The target is the TRAP-T-associated universal stress protein TeaD from Eubacteriales.

Target sequence: MYKKALIALDGSAPSFRAVEAAIKMTGSIGEISLIYVVNLPHVNAPADGQIMDFFPPQYYKELTKTAQEVLDKAEQMLAPYHKTTKIIESGPPAETILHIAEKDHYDLIIMGSRGLNSIQKLFLGSVSNKVLSLAQPAVLLVK

Starting minibinder sequence: SKLLEILKKRVEEVNKNENITVTAEVKEIKSDDKEKIKITVTATNKKTGSTVRISMEVDREDEQKIEFAASFLLYLILDMLEKQ

The predicted pose of the binder on its target:
């Protein structure tokens, strides 16, 4: 039914329930990609331009540690059912999800209805609301 | 620029590894009031079939951030593949 699904993750419980929903639908999905959009820090390069001397490899690893752990967990959950592609992107979350879905021709977006920073009184988190409003493919919001 | 040549060299060196395929793409993005580039690195572990893609947008004229982004993306993609 769906050729290519994009599952958006931020480490919140609803985002992992989005993975669980995809597991229930594995027979109806051809390919699955997992995306985590990171907020990388603003980098002020030193005057001498030796960025690698000020930012050792361990520093880069820690900047994306959460994204790697979340994506690895989701990949492990899906491994009995599907191979997945893990995607790390930097940028504004909703805009990035929408851009990737269009560019790489996803026909389904699966995401939690709320994220880590959601106000409980709101029906949708800001990211999911924007994605639902602007996405061209089908969107499955998981509570 | 020299930074993109460095990325290209590192990609070629990694591609000599029979177990990993790496590609890098640099795309110009023209938005509102700034020209940006998007650097995308994709790696596939041939043994497991696992694929990881990482990208970062940087201002086109900020050569130090471009060097940071290119080195950062290549390091991360290889580290993630090593764990698999």
């Amino acid at each position: 039914m769906y050729k290519k699904a994009l599952i958006a993750l931020d480490g919140s419980a609803p985002s992992f329930r989005a993975v669980e929903a995809a597991i229930k639908m594995t027979g109806s999905i051809g390919e699955i990609s997992l995306i985590y959009v990171v907020n990388l820090p603003h980098v002020n390069a030193p005057a001498d331009g030796q960025i690698m001397d000020f930012f050792p490899p361990q520093y880069y690893k820690e900047l994306t540690k959460t994204a790697q752990e979340v994506l690895d967990k989701a990949e492990q959950m899906l491994a009995p059912y599907h191979k997945t592609t893990k995607i790390i992107e930097s940028g504004p979350p909703a805009e990035t999800i929408l851009h990737i879905a269009e560019k790489d021709h996803y026909d389904l977006i699966i995401m939690g209805s709320r994220g880590l920073n959601s106000i409980q009184k709101l029906f949708l988190g800001s990211v999911s609301n924007k994605v639902l409003s602007l996405a061209q493919p089908a969107v499955l919001l998981v509570k | 620029s020299k930074l993109l040549e460095i990325l290209k060299k590192r990609v070629e060196e990694v591609n000599k590894n029979e177990n990993i395929t790496v590609t890098a793409e640099v795309k110009e993005i023209k938005s509102d009031d700034k020209e940006k580039i998007k650097i995308t690195v994709t790696a596939t572990n041939k043994k497991t079939g696992s694929t990881v893609r990482i990208s970062m947008e940087v201002d086109r004229e900020d050569e130090q951030k471009i060097e940071f982004a290119a080195s950062f993306l290549l390091y991360l993609i290889l580290d993630m593949l090593e764990k698999q």

All structures and binding effects described here are computed, and none has been measured.

Step 1 introduces A69M and L76R in the binder's second helix, where Ala69 has no steady target contact and Leu76 packs against target Thr64. Predicted recognition of the target is better, and this variant becomes the baseline. The pose shifts: Met69 rests on target Tyr60, while Arg76 hydrogen-bonds to Thr64 and Gln68. Longer side chains plausibly reach both an aromatic surface and polar partners.

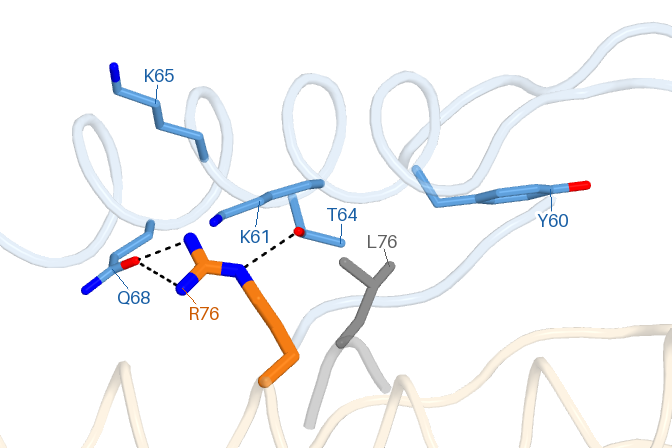
L76R near target Thr64 and Gln68, with the old side chain gray, the new one orange and target residues blue. Each close-up shows one of several predicted models, with close polar atoms joined by dashes; only those that persist from model to model count as bonds in the text.

Step 2 combines N19K, M56F and F72T. Loop residue Asn19 makes no steady contact, Met56 in the third strand meets target Ser90, and helical Phe72 covers target Tyr60 and Lys61. The variant is predicted to bind far worse, with no reliable pose. Two packing residues change together, so neither can be singled out.

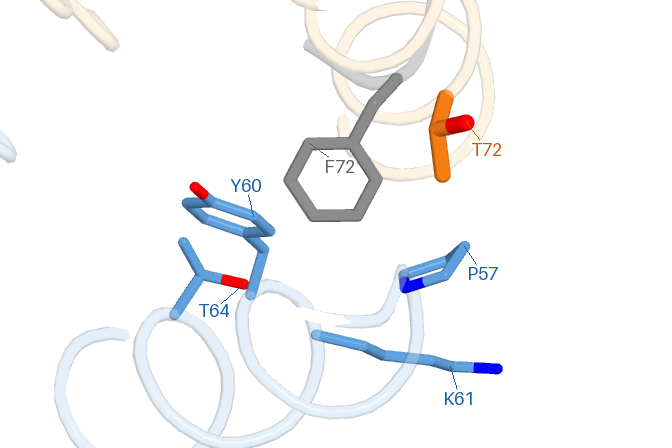
F72T overlaid on the baseline pose, beside target Tyr60 and Lys61.

Step 3 makes T48V, S50D and V52I in and just before the third strand. Thr48 grazes target Lys83, Ser50 hydrogen-bonds to target Glu75, and Val52 lies against target Lys86. The model indicates severely impaired binding and yields no dependable complex. Repulsion between Asp50 and target Glu75 may contribute.

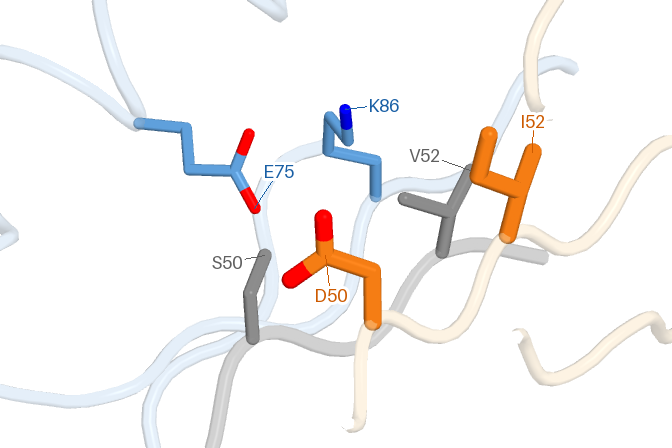
S50D and V52I with target Glu75 and Lys86.

Step 4 tests S31E, S50K and E57H. Ser31 in the first strand lacks a steady partner, Ser50 bonds to target Glu75, and the Glu57 backbone bonds to target Ser90. Following these mutations, the modelled complex is more stable, and all three join the baseline. His57 adds hydrogen bonds to Ser90, possibly securing the strand's end. Glu31 and Lys50 only brush target Pro92 and Glu75, respectively.

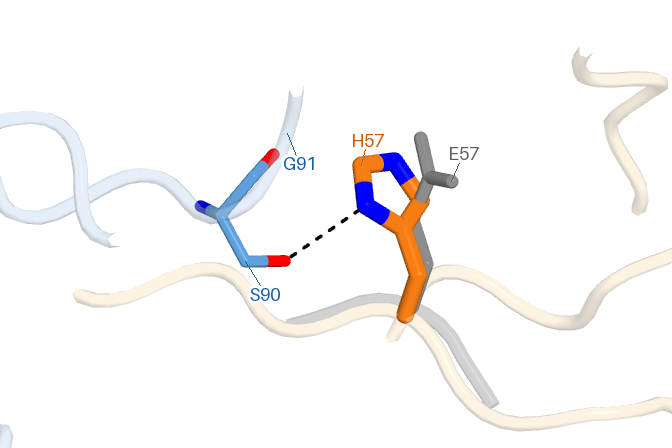
E57H with target Ser90 and Gly91.

Step 5 applies R76M, K83E and Q84R toward the binder's C-terminus. Arg76 hydrogen-bonds to target Thr64 and Gln68, while Lys83 and Gln84 lightly touch target Gln68 and Glu75. Predicted binding deteriorates sharply, and the pose is undetermined. Methionine cannot reproduce arginine's hydrogen bonds, a plausible cause alongside the two charge changes.

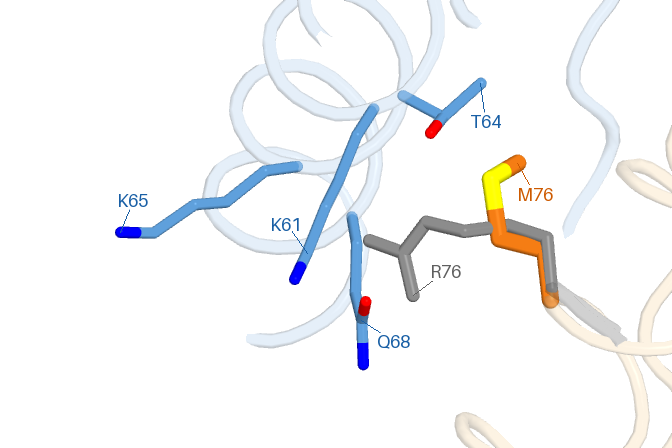
R76M overlaid on the baseline pose, near target Thr64 and Gln68.

Step 6 introduces E31D, K50E and F68M. Glu31 and Lys50 skim target Pro92 and Glu75, and helical Phe68 packs against target Pro57 and Tyr60. These mutations are computed to disfavor binding. In a shifted pose, Asp31 has no steady contact, Met68 moves to target Phe55, and Glu50 pairs with target Lys86 but sits near the like-charged Glu75. That repulsion and the lost ring may outweigh the new salt bridge.

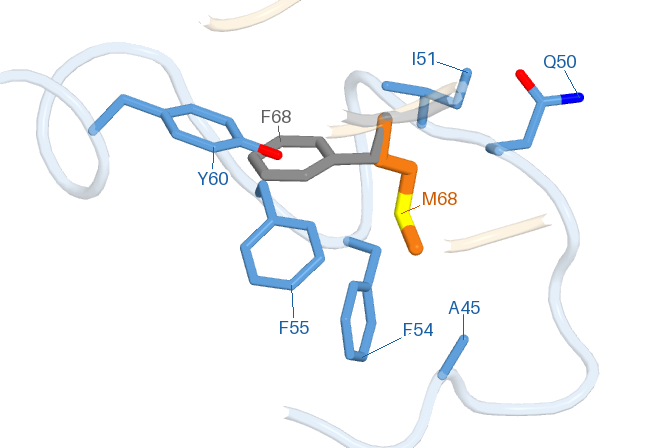
F68M near target Phe55 and Tyr60, with the old binder overlaid on the new pose.

Step 7 combines H57F, F68L and M69F. His57 hydrogen-bonds to target Ser90, Phe68 contacts target Pro57 and Tyr60, and Met69 also meets Tyr60. In this variant, predicted recognition is poorer. Phe57 merely packs against Ser90, Leu68 moves to target Pro56, and Phe69 stays on Tyr60. The lost hydrogen bonds or the smaller residue at 68 could be responsible.

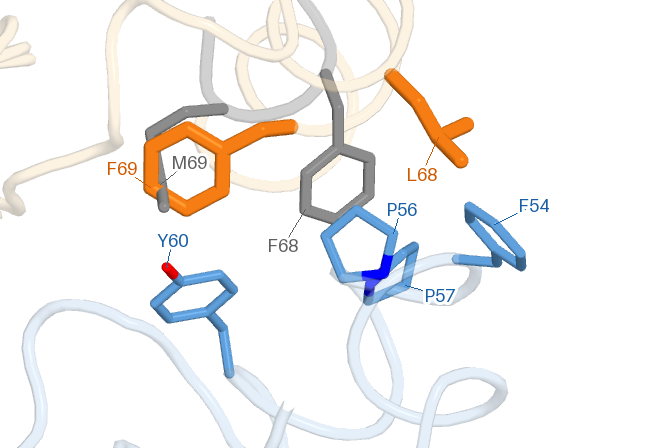
F68L and M69F with target Pro56, Pro57 and Tyr60.

Step 8 makes K36M, T51I and V52A. Lys36 in the second strand has no steady contact, Thr51 packs against target Thr85 and pairs its backbone with target Lys86, and Val52 grazes Lys86. The variant is predicted to bind better and becomes the baseline. Met36 reaches target His42, while Ile51 and Ala52 retain their predecessors' contacts. Binder Met80 gains a backbone hydrogen bond with Lys86, suggesting a closer fit.

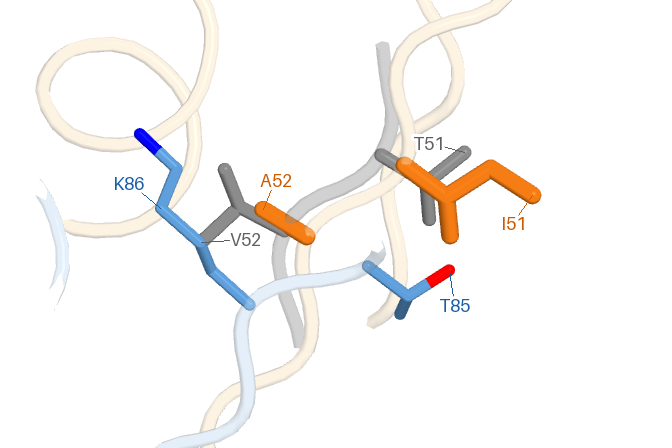
T51I and V52A with target Thr85 and Lys86.

Step 9 tests K65G and M80F in the second helix. Lys65 brushes target Ile51, Phe55 and Tyr60, while Met80 nestles among target Gln68, Lys86 and Ile88. The model gives greatly impaired binding without a credible pose. A rigid ring may crowd the methionine's site, and glycine may loosen the helix.

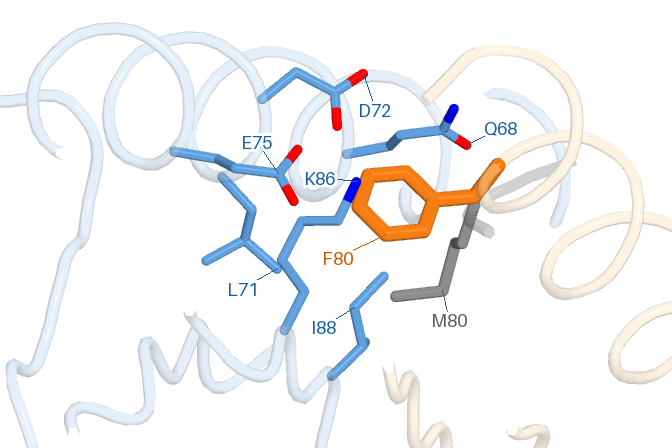
M80F overlaid on the baseline pose, among target Gln68, Lys86 and Ile88.

Step 10 pairs K65I with M69F, replacing the same lightly engaged lysine and the methionine on target Tyr60. The complex is predicted to be much less stable, and its arrangement is unresolved. Phe69 still allowed a pose in step 7, which casts suspicion on the branched Ile65 or the combination.

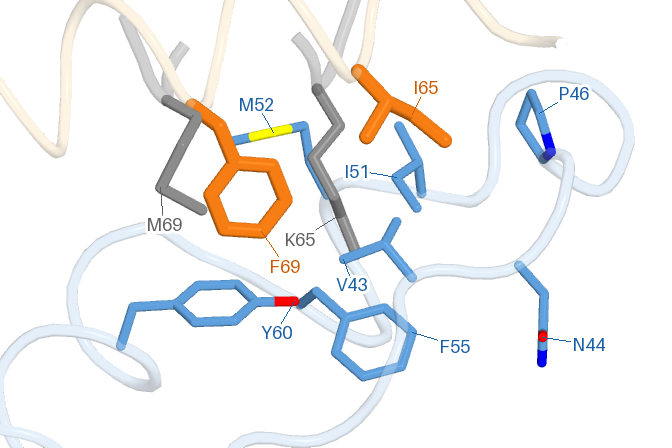
K65I and M69F near target Ile51, Phe55 and Tyr60.

Step 11 applies D32E, I54V and H57N. Loop residue Asp32 has no steady partner, Ile54 in the third strand contacts target Thr64 and Ile88, and His57 bonds to and packs against target Ser90. Computed binding deteriorates greatly, leaving no trustworthy pose. Shortening two interface side chains may leave the strand poorly supported.

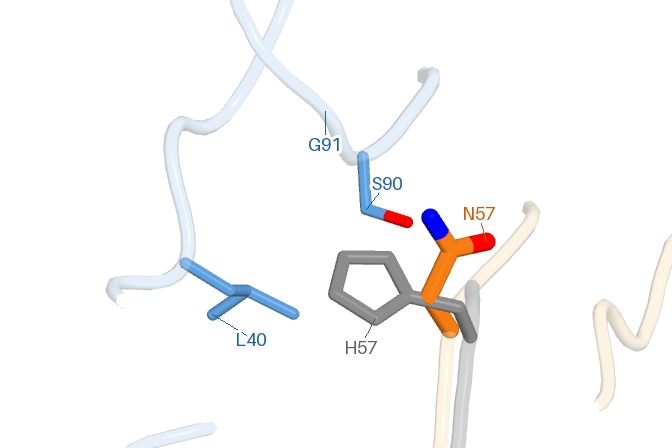
H57N overlaid on the baseline pose, beside target Leu40 and Ser90.

Step 12 introduces M36F and I54L, where Met36 rests on target His42 and Ile54 on target Thr64 and Ile88. The pair strongly disfavors predicted binding, and no clear pose emerges. Both sites remain hydrophobic, so shape may matter. Together with step 11, this hints at a preference for isoleucine at 54, although neither step isolates it.

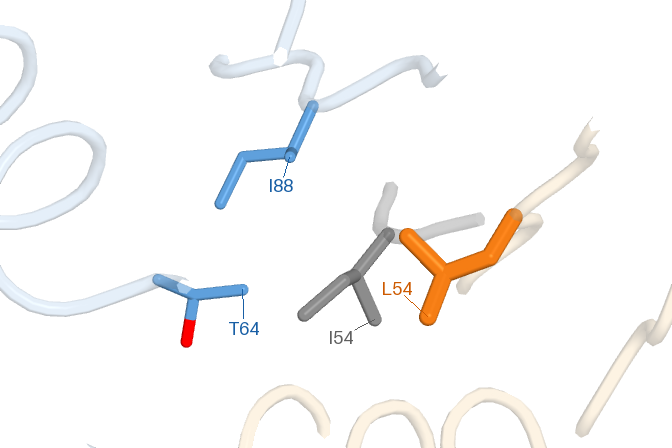
I54L with target Thr64 and Ile88.

Step 13 combines F72T and Y75E in the second helix. Phe72 covers target Tyr60, Lys61 and Thr64, while Tyr75 has no steady contact. Predicted recognition is better, and both mutations enter the baseline. Thr72 still meets Tyr60 and Lys61, and binder Glu75 forms a salt bridge with target Lys61, whose backbone now bonds to binder Arg76. Charge pairing is a likely contributor, and the result shows that Thr72, also present in step 2, is tolerated in this setting.

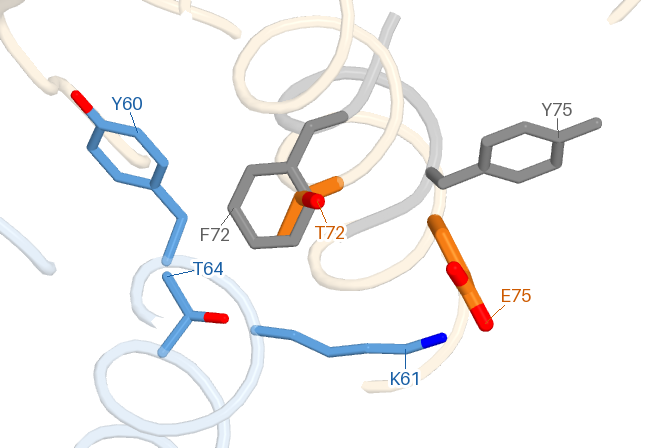
F72T and Y75E with target Tyr60, Lys61 and Thr64.

Step 14 makes K38Y, A52V and Q64E. Lys38 in the second strand forms a salt bridge with target Glu89, Ala52 grazes target Lys86, and helical Gln64 has no steady contact. The variant is predicted to bind about as well, and the baseline stays. Tyr38 only skims target Ser90, but Val52 packs against Lys86 and Glu64 against target Pro57, perhaps offsetting the lost salt bridge.

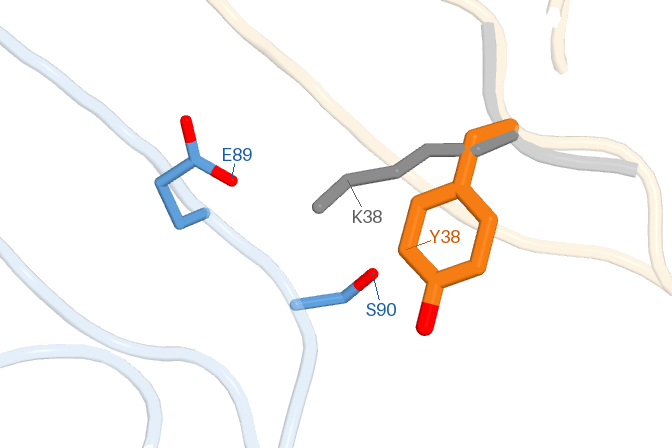
K38Y with target Glu89 and Ser90.

Step 15 tests E61K in a binder loop with Q64E, replacing two residues without steady target contacts. The model indicates essentially unaltered binding, so neither mutation is kept. The new residues also lack steady contacts, which probably explains why their charges matter little.

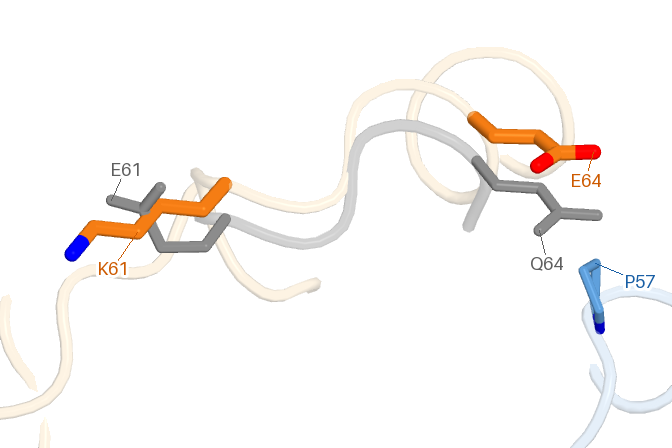
Q64E and E61K with target Pro57.

Step 16 applies K50R, M69L and M80E. Lys50 now forms a salt bridge with target Glu75, Met69 contacts target Tyr60, and Met80 lies among target Gln68, Lys86 and Ile88. The modelled complex is far less stable and has no well-defined pose. Placing a carboxylate against Ile88 may be costly, though the other mutations could contribute.

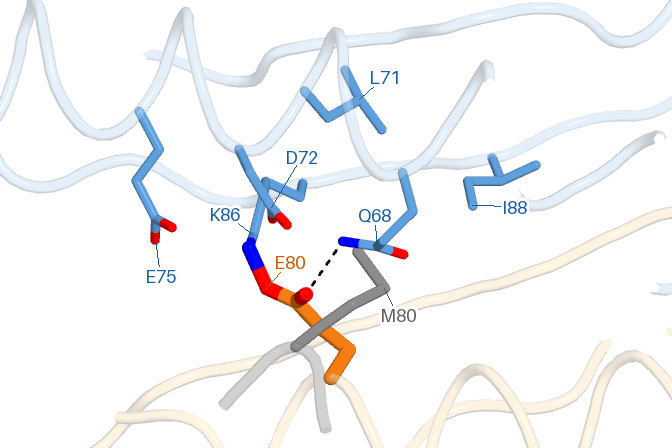
M80E among target Gln68, Lys86 and Ile88.

Step 17 introduces D32E, M56V and T72S. Asp32 brushes target His42, Met56 spans target Leu40, Tyr60 and Ser90, and Thr72 packs against target Tyr60 and Lys61. Predicted binding deteriorates markedly. Glu32 has no steady contact, Val56 no longer reaches Tyr60, and Ser72 only grazes its partners. Thinner packing around Tyr60 is the likely cost.

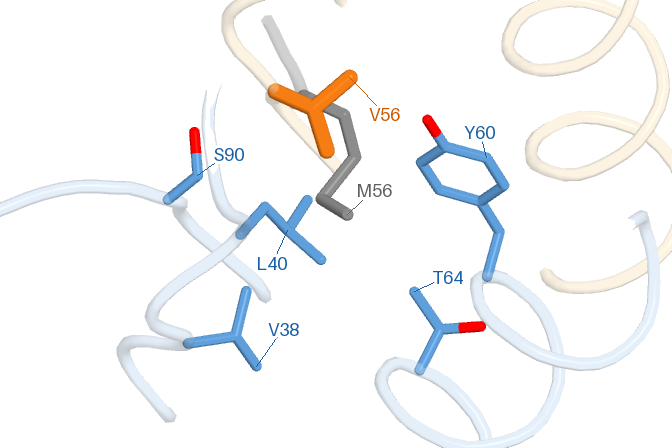
M56V with target Leu40, Tyr60 and Ser90.

Step 18 pairs E31L with T48G. Glu31 lightly touches target His42 and Pro92, and the Thr48 backbone hydrogen-bonds to target Lys83. The mutations are predicted to disfavor binding. Neither new residue holds a steady contact, and binder Ile51 and Met80 lose interactions with target Thr85 and Lys86. Glycine may loosen the loop entering the third strand.

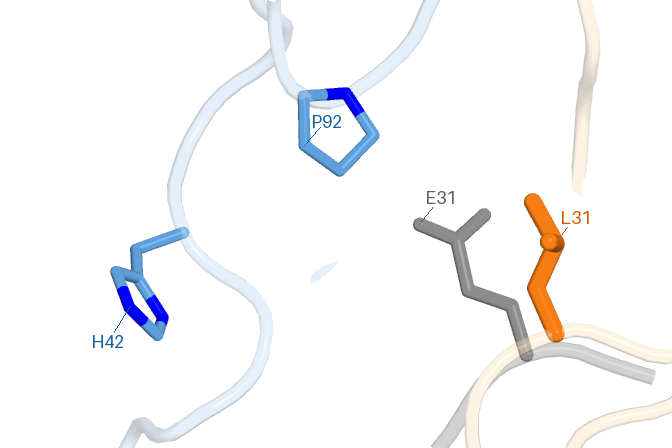
E31L with target His42 and Pro92.

The best design is the baseline from step 13, carrying S31E, K36M, T48 unchanged, S50K, T51I, V52A, E57H, A69M, F72T, Y75E and L76R. It is predicted to bind far better than the starting design, with a confidently modelled interface.

Final sequence: SKLLEILKKRVEEVNKNENITVTAEVKEIKEDDKEMIKITVTATNKKTGKIARISMHVDREDEQKIEFMASTLLERILDMLEKQ

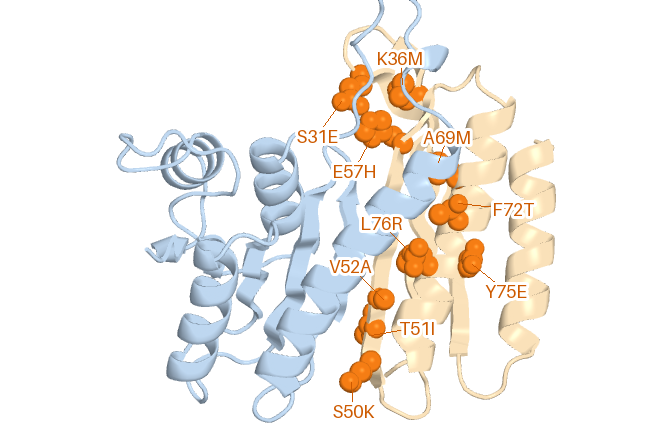
The final complex, with the target pale blue, the binder pale orange and side chains that differ from the start as orange spheres.

The predictions favor a binder strand that pairs with the target's strand from Lys86 to Ser90, through the backbones of binder Ile51, Arg53, Ser55 and His57. Along it they favor isoleucine at 54 against target Ile88, a long flexible methionine at 56 reaching target Leu40 and Tyr60, and a hydrogen-bonding histidine at 57. Binder Lys38, Lys50 and Arg53 complement target Glu89, Glu75 and Asp104, although the first pairing appears replaceable.

On the binder's helix, the favored arrangement surrounds target Pro57, Tyr60 and Lys61 with Lys65, aromatic Phe68, Met69 and compact Thr72. An acid at 75 pairs with target Lys61, arginine at 76 bonds to target Thr64 and Gln68, and methionine at 80 fits against target Ile88.

The predictions disfavor acids at binder position 50, rings at 56 or 80, an acid at 80, glycine at 48 or 65, and trimming the packing near target Tyr60 at 56 and 72 together. They also disfavor losing the ring at 68 or the hydrogen bonds at 57 and 76. Because every step combines mutations, these individual preferences remain inferences.